# Fitting an antibody to archaeal ThiS

The surface this antibody Fv covers is a patch of strands and loops on ThiS, an archaeal thiamine biosynthesis protein. Acidic and basic side chains sit there among polar and hydrophobic ones.

Target sequence: MVLVRRIGSQESQKYELSEGARIIDLLEKTEFNTETVVVRQNGKIVPEEEQLEDGDELELIPVVSGG

Starting design: VH: QVQLVQSGAEVKKPGSSVKVSCKASGGIDDNDAFGWVRQAPGQGLEWVGSVEPLYGIANYARKFQGRVTITADKSSNIAYMELTSLRFEDTAVYYCARYRPFRFKPNSDSDSDNYGVWGQGTTVTVSS VL: QSALTQPPSASGSPGQSVTISCTGTYNNLLKGYFVSWYQQHAGKVPKLMIFEDSRRPSGVPDRFSGSKSGNTASLTVSGLQAEDEADYYCSSWDSSLDTRVFGGGTKLTVL

Here is the predicted structure of the unmutated complex.
């Protein structure tokens, strides 16, 4: 389970993911994709290939310029 | 522990502006969010808006859109709420509160969770 | 345009349990946003009692409990004490308003 928050919304939401899931797998469950957001995992900017761990806290930072 | 200390009471005339400060004694962290809540005499709590200092992104309740500006200055450790075009109905106690939305550890406890740290309040009276 | 609806009052006798409801809409509680609860004694600063639907901050007694099911969140105060007499507010995010909202508050009286 991970907590996900879009910057500007201020509320986190819980997501359940399979073991071995990556950030790109999480984004498929959201309205966002790698062209619309930058992801900050536990306070650190990371690429979408980064593996998720149980208890991770993710910020989705909207970007305008895209990928 | 962090404390939020707000500026003193203000008496203002209709049409003027007020800027309330909220100093965070432990400093302002990139992960902080600062919210402002007001309470008119005998009324409930009303959300005014918030700012996330790292991103410079502010959010305002529709009622205040166009009249409120919420900012934070990390160099001075002060968050601000400025309300313009004051009306008699803006008479209220204005509270700042801090939310630290990310804990960076599973199962961590935090007094800052979900606006858990509040300032003492600032009374703003709009009177002619 | 109420986003979160609370009963205006609730009461109980010392030692009893009381439950305060907070009913939301499609744009807040049904979207799965967390609910928090605040206690405010007359003339005092609000205090966070429950966050993330059911979690208690450090220092809040376990006789305060929160729950959420569908469109309704509940704050339950068990073992009611005179000091619990206060106003209680629920709060959540609302996606339609794109902001945080508070319920109208519930005045809890201990009889």
């Amino acid at each position: 389970m991970v907590l996900v928050r879009r910057i500007g919304s201020q509320e986190s939401q819980k997501y359940e993911l399979s073991e071995g899931a990556r950030i790109i797998d999480l984004l498929e469950k959201t309205e966002f994709n790698t062209e619309t957001v930058v992801v900050r995992q536990n306070g650190k900017i990371v690429p979408e290939e980064e593996q998720l761990e149980d208890g991770d806290e993710l910020e989705l930072i909207p970007v305008v310029s895209g990928g | 522990q962090v404390q939020l200390v707000q500026s003193g009471a203000e008496v203002k005339k209709p049409g003027s502006s007020v800027k309330v400060s909220c100093k965070a004694s432990g400093g302002i962290d990139d992960n902080d969010a600062f919210g402002w809540v007001r309470q008119a005499p005998g009324q409930g709590l009303e959300w005014v808006g918030s700012v996330e200092p790292l991103y410079g992104i502010a959010n305002y309740a529709r009622k205040f859109q166009g009249r409120v500006t919420i900012t934070a200055d990390k160099s001075s450790n002060i968050a601000y709420m400025e309300l313009t075009s004051l009306r008699f109905e803006d008479t209220a106690v204005y509270y700042c509160a801090r939310y630290r939305p990310f804990r960076f550890k599973p199962n961590s406890d935090s007094d800052s969770d979900n606006y858990g740290v509040w300032g003492q309040g600032t009374t703003v009276t709009v009177s002619s | 345009q109420s986003a979160l609806t609370q009963p205006p009052s609730a009461s109980g006798s010392p030692g009893q349990s009381v439950t305060i409801s907070c009913t939301g809409t499609y744009n807040n509680l049904l979207k799965g946003y967390f609910v928090s609860w605040y206690q405010q004694h007359a003339g005092k600063v609000p205090k966070l009692m429950i966050f993330e639907d059911s979690r208690r901050p450090s220092g809040v007694p376990d006789r305060f409990s929160g729950s959420k099911s569908g469109n309704t969140a509940s704050l339950t105060v068990s073992g009611l004490q005179a000091e619990d007499e206060a106003d209680y507010y629920c709060s959540s995010w609302d996606s339609s308003l794109d902001t945080r909202v508070f319920g109208g508050g519930t005045k809890l009286t201990v009889l």

HC and LC mark the antibody's heavy and light chains, each numbered sequentially; residues without either label belong to ThiS. Every structure and binding effect here is a computed estimate, not a measurement. Each candidate is built on and compared with the baseline, the best design so far.

## 1. HC I57W + LC Y33Q

Predicted binding after HC I57W + LC Y33Q is on par with the baseline's. The pair enlarges a hydrophobic side chain in CDR-H2 and removes a ring from CDR-L1. Neither this candidate nor the starting design docks convincingly, so there are no contacts to interpret. The start remains the baseline.

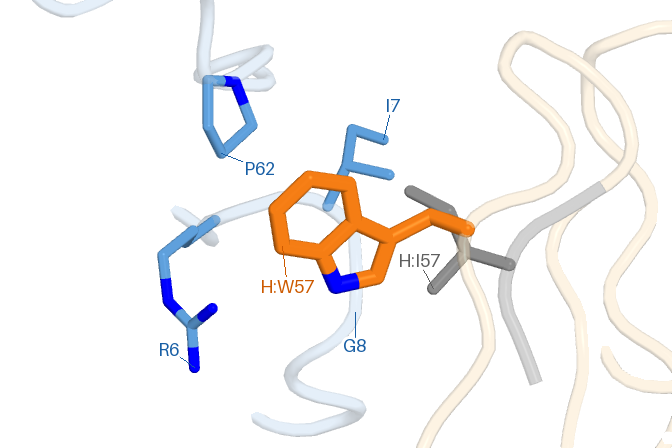
HC I57W, old side chain in gray and new in orange, with target Arg6, Ile7, Gly8 and Pro62 in blue. The close-ups each come from a single predicted structure, whose polar contacts are dashed; the text goes by what most predictions agree on, which may be fewer bonds.

## 2. HC E52Y + HC L54Y + LC K31N

Introduced together, HC E52Y + HC L54Y + LC K31N are a predicted setback. They add two rings to CDR-H2 and remove a charge from both that loop and CDR-L1. The placement is still uncertain, leaving the drop unexplained, and the changes are discarded.

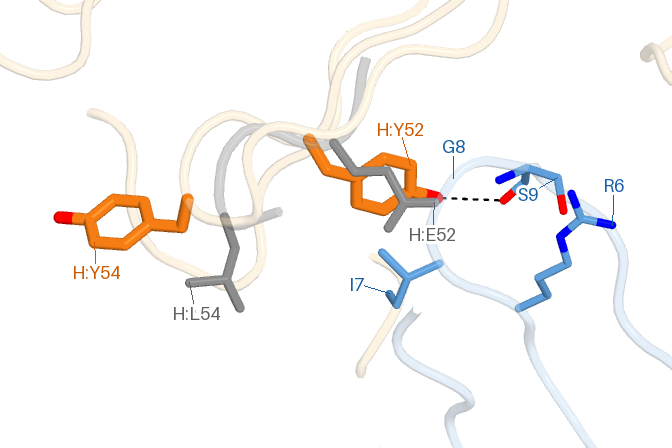
HC E52Y + HC L54Y with target Arg6, Ile7, Gly8 and Ser9, the old binder laid onto the new pose.

## 3. HC I57W + HC F104Y + LC T99Q

The model's output for HC I57W + HC F104Y + LC T99Q is improved binding, and a credible pose emerges. HC Trp57 lays its broad ring against Ile7, Gly8 and Pro62, a good match for nonpolar surface. In CDR-H3, HC Tyr104 rests on Asn42 and Glu57, hydrogen bonding to the latter through its backbone. LC Gln99, in CDR-L3, makes no lasting contact.

The tryptophan brought no gain with its partner in candidate 1, so credit stays with the trio. All three enter the baseline.

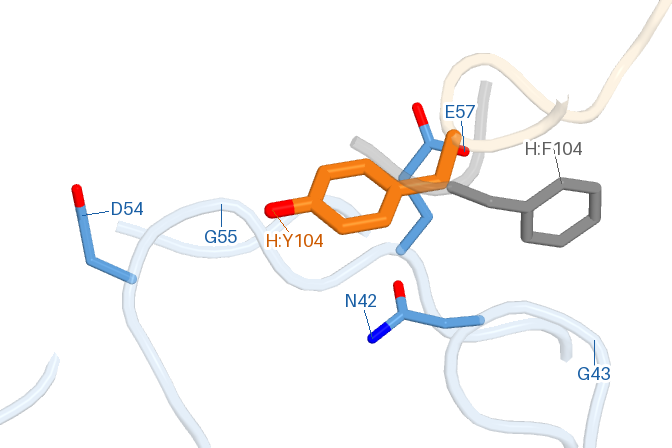
HC F104Y with target Asn42, Gly43 and Glu57.

## 4. HC F102R + LC R100N

The call for HC F102R + LC R100N is that predicted binding is sharply up. HC Phe102 merely leaned on Glu59; arginine keeps that packing and adds a salt bridge, despite the like charge of nearby Arg5. LC Asn100 retains a hydrogen bond to Gln10 but gives up the old arginine's salt bridge to Glu11. LC Gly32 also gains a backbone bond with Lys14.

Pairing with Glu59 plausibly helps, though the two changes are not separated. Both are kept.

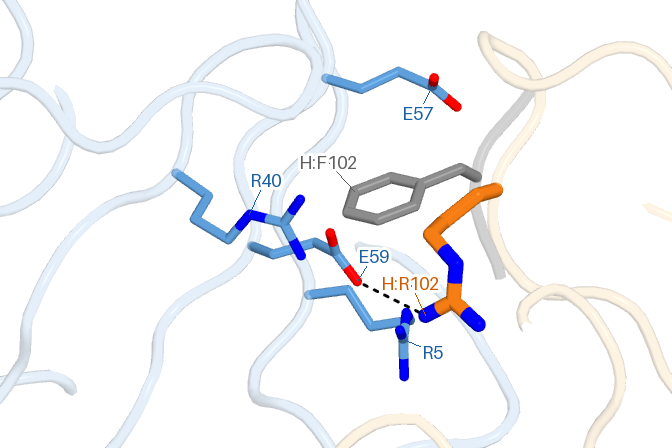
HC F102R with target Arg5, Arg40, Glu57 and Glu59.

## 5. HC Y99W + HC R102I + LC N100R

Predicted binding after HC Y99W + HC R102I + LC N100R is far worse than the baseline's. LC Arg100 recovers the Glu11 salt bridge, but HC Ile102 cannot form one with Glu59 and only grazes it. HC Trp99, in CDR-H3, packs against Gln10 as tyrosine did. The backbone bond to Lys14 disappears. Blame cannot be divided here, and the baseline stands.

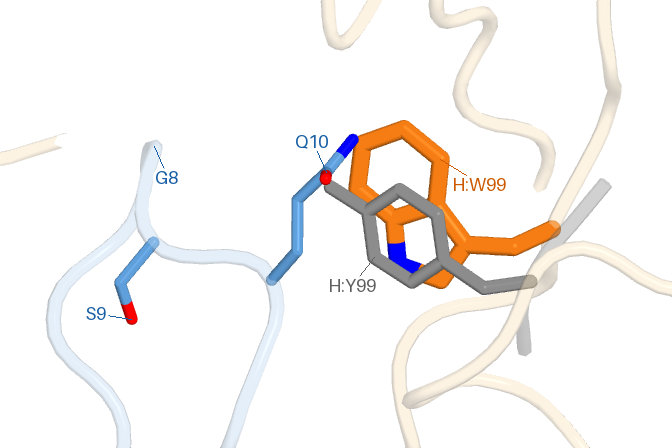
HC Y99W with target Gly8, Ser9 and Gln10.

## 6. HC Y99W

Introduced alone, HC Y99W is a large predicted setback. The ring still meets Gln10, but HC Trp57 loses touch with Gly8 and HC Asn59 loses its hydrogen bond to Arg6. The bulkier side chain may nudge CDR-H2 out of position, which could also account for candidate 5. Tyrosine stays.

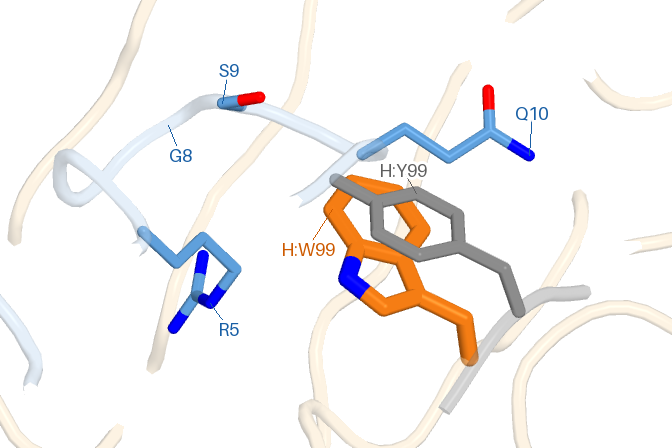
HC Y99W with target Arg5, Gly8, Ser9 and Gln10.

## 7. HC R102D

The model's output for HC R102D is severely impaired binding. Arginine bridged to Glu59, whereas the short, acidic aspartate holds no steady contact, and HC Tyr55 stops packing on Glu59 too. This spot apparently wants a long, positive side chain, even with Arg5 nearby. Arginine is retained.

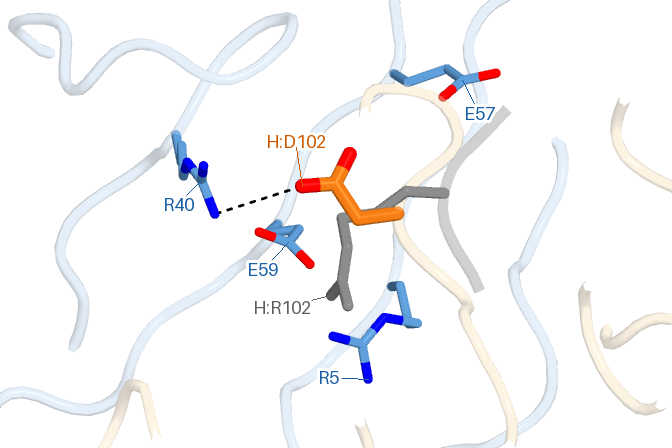
HC R102D with target Arg5, Arg40, Glu57 and Glu59.

## 8. HC E52D + HC Y99W

The call for HC E52D + HC Y99W is that predicted binding is far down. HC Glu52 formed a salt bridge with Arg5 and a hydrogen bond to the Gly8 backbone. The shorter aspartate pairs with Arg40 instead and touches Ile7, while HC Tyr55 loses its bonds to Arg40 and Glu59. Since HC Y99W is costly alone, the aspartate's share is unclear. Neither is kept.

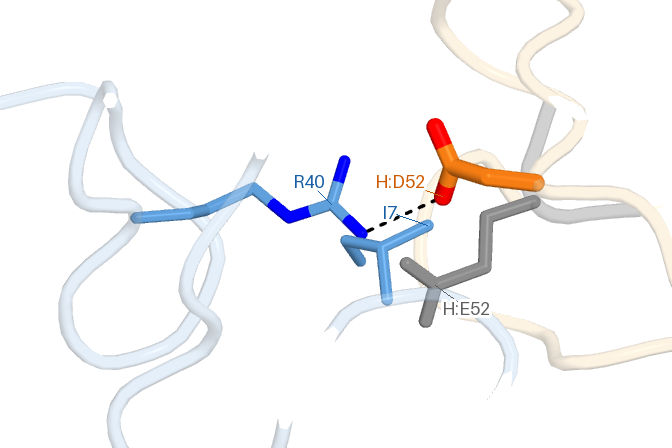
HC E52D with target Ile7 and Arg40, the old binder laid onto the new pose.

## 9. LC G32N

Predicted binding after LC G32N is better than the baseline's. Glycine and asparagine make the same backbone-to-backbone hydrogen bond with Lys14, so the contacts do not explain the gain. Asparagine may steady CDR-L1 by being less flexible. It joins the baseline.

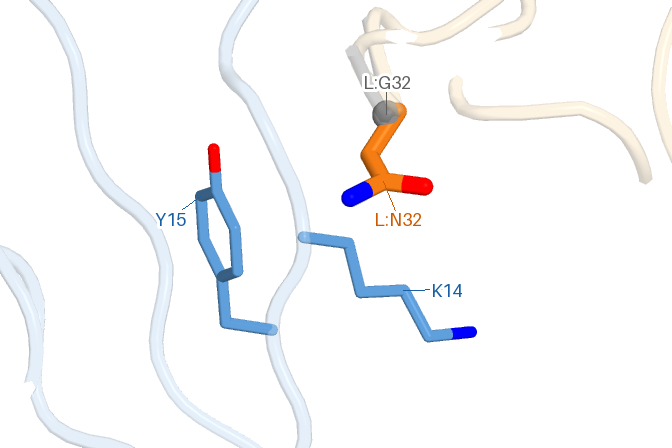
LC G32N with target Lys14 and Tyr15.

## 10. HC E52D + HC W57I

Introduced together, HC E52D + HC W57I are a major predicted setback. HC Asp52 keeps the Arg5 salt bridge but misses the Gly8 backbone. Tryptophan covered Ile7, Gly8 and Pro62 and bonded to the Ile7 backbone; isoleucine, with no side-chain donor, only packs on Ile7. Both smaller residues probably loosen the hold on this loop, and the pair is dropped.

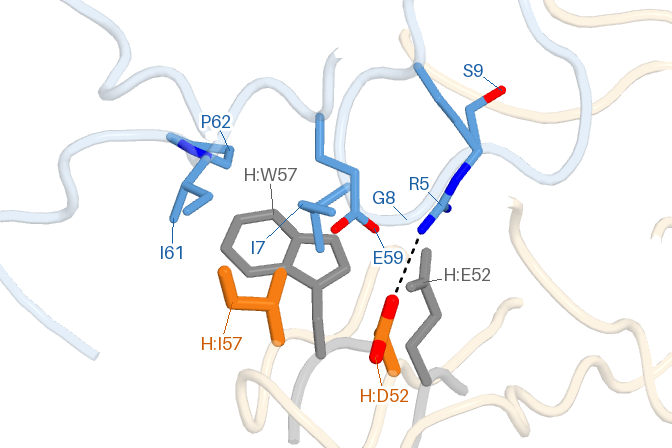
HC E52D + HC W57I with target Arg5, Ile7, Gly8, Glu59 and Pro62.

## 11. HC N114G

The model's output for HC N114G is impaired binding. The asparagine only brushed Gln10 and Glu11, and glycine makes no stable contact. Hydrogen bonds from HC Trp47 to Gln10 and HC Trp57 to Ile7 also vanish, so a floppier CDR-H3 may be unsettling the wider fit. Asparagine stays.

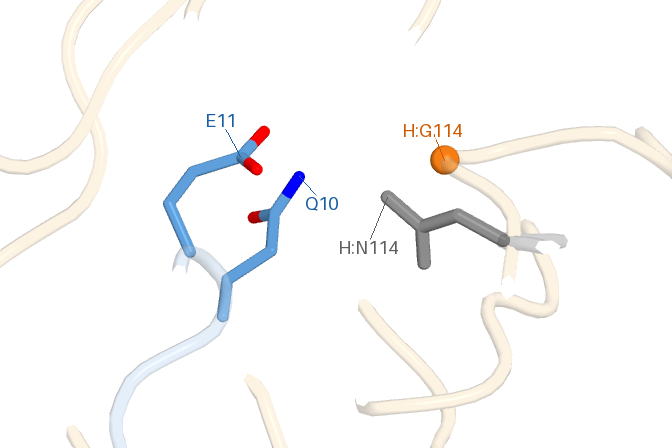
HC N114G with target Gln10 and Glu11.

## 12. LC D98V

The call for LC D98V is that predicted binding falls steeply. The CDR-L3 aspartate formed a salt bridge with Arg6, which valine hardly reaches. Leaving that charge without its partner is the likely cost, and the same two tryptophan bonds are lost. The baseline holds.

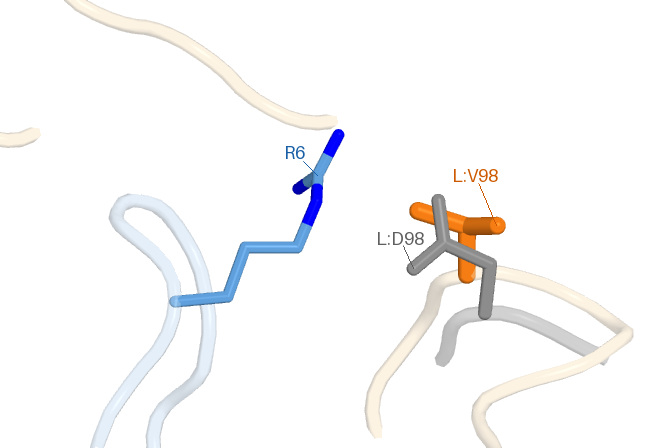
LC D98V with target Arg6.

## 13. HC E52K + HC Y104N + LC Y33H

Predicted binding after HC E52K + HC Y104N + LC Y33H is far below the baseline's, and the model no longer finds a reliable pose. Lysine puts a positive charge where glutamate paired with Arg5. Smaller residues replace HC Tyr104, which lay on Asn42, Gly43 and Glu57, and LC Tyr33, which packed on Glu11 and Gln13 and bonded to Glu31. Any of these could contribute, and none is kept.

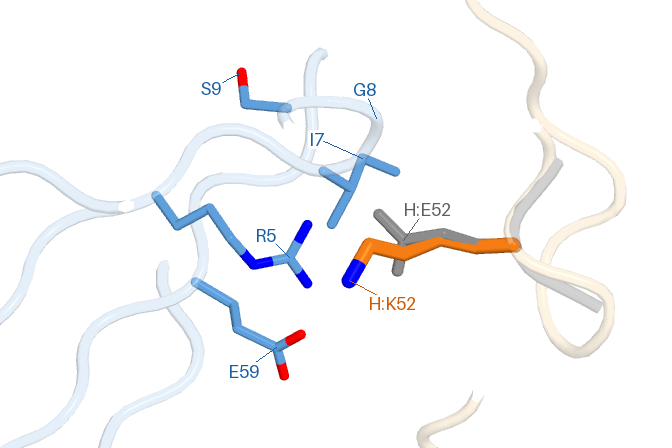
HC E52K with target Arg5, Gly8 and Glu59, the variant laid onto the earlier design's pose.

## 14. HC Y55I

Introduced into CDR-H2, HC Y55I is a predicted setback. Tyrosine packed against Ile7, Glu59 and Ile61 while hydrogen bonding to Arg40 and Glu59. Isoleucine keeps only Ile7. A site this mixed seems to need both a ring and a polar tip, so tyrosine remains.

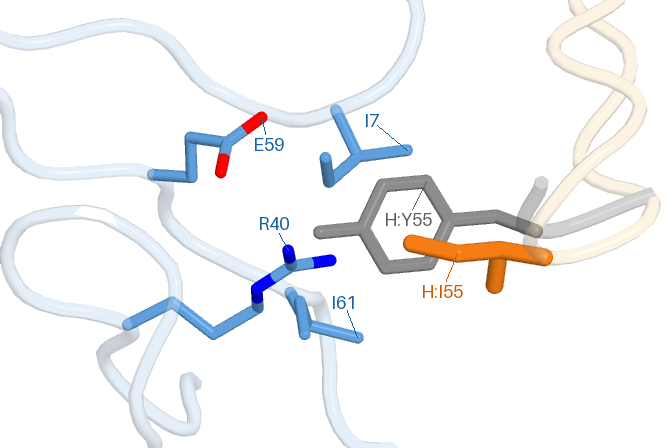
HC Y55I with target Ile7, Arg40, Glu59 and Ile61.

## 15. HC R103G + LC S92M

The model's output for HC R103G + LC S92M is much weaker binding, with a shifted pose. HC Arg103 packed on Glu57 and bonded to it through its backbone; glycine only skims the area. LC Met92 loses serine's faint contact with Glu11. Added flexibility in CDR-H3 or added bulk in CDR-L3 could be responsible. Both are discarded.

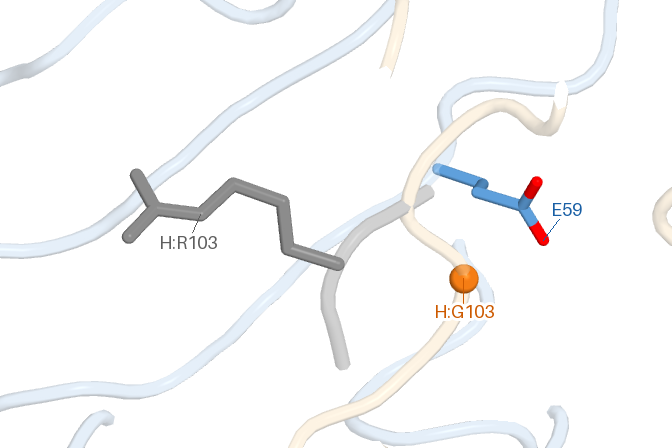
HC R103G with target Glu59, the old binder laid onto the new pose.

## 16. HC Y115R + LC Y33R

The call for HC Y115R + LC Y33R is that predicted binding is heavily down. The arginines form new salt bridges, HC Arg115 with Glu11 and LC Arg33 with Glu31. However, HC Tyr115's packing and hydrogen bond with Gln10 are gone, as is LC Tyr33's packing on Glu11. Exposed charge pairs apparently cannot repay the loss of fitted rings. The baseline is unchanged.

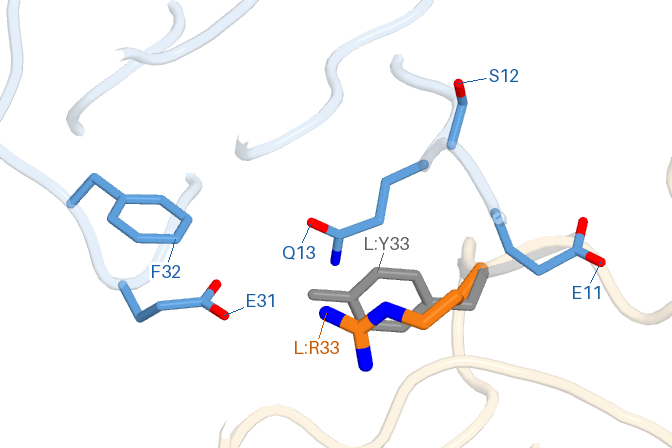
LC Y33R with target Glu11, Gln13 and Glu31.

## The resulting design

Candidate 9 is the overall best, carrying HC I57W + HC F102R + HC F104Y + LC G32N + LC T99Q + LC R100N. Its modelled interface is confident, and its predicted binding is far better than the start's.

Final sequence: VH: QVQLVQSGAEVKKPGSSVKVSCKASGGIDDNDAFGWVRQAPGQGLEWVGSVEPLYGWANYARKFQGRVTITADKSSNIAYMELTSLRFEDTAVYYCARYRPRRYKPNSDSDSDNYGVWGQGTTVTVSS VL: QSALTQPPSASGSPGQSVTISCTGTYNNLLKNYFVSWYQQHAGKVPKLMIFEDSRRPSGVPDRFSGSKSGNTASLTVSGLQAEDEADYYCSSWDSSLDQNVFGGGTKLTVL

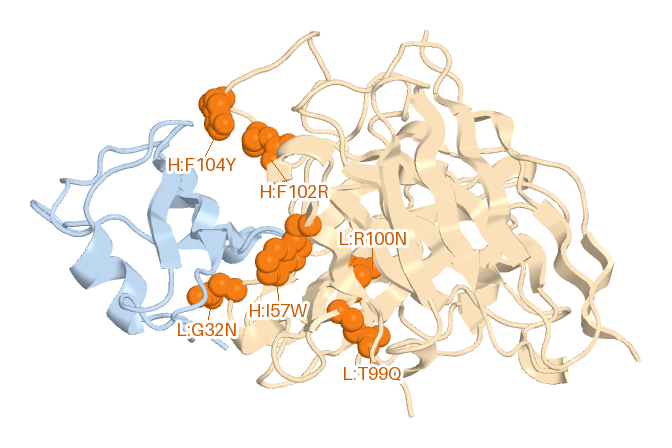
The whole final complex, target in pale blue and binder in pale orange, with side chains that differ from the start as orange spheres.

## What ThiS wants from a binder

The predictions favor aromatic cover for the loop from Ile7 to Glu11. HC Trp57 and HC Tyr55 work around Ile7, while HC Tyr99, HC Tyr115 and LC Trp93 meet Gln10. HC Tyr104 and LC Tyr33 extend the contact to Glu57 and Glu31.

They also favor specific charge pairs: HC Arg102 with Glu59, LC Asp98 with Arg6 and, less cleanly tested, HC Glu52 with Arg5. CDR-L1 bonds to the backbone at Ser12 and Lys14, with asparagine preferred over glycine at LC 32.

The changes to avoid, by these predictions, are tryptophan at HC 99, an acid at HC 102, a nonpolar replacement for LC Asp98 or HC Tyr55, and new glycines in CDR-H3. An extra salt bridge looks like a poor trade when it costs a well-seated tyrosine.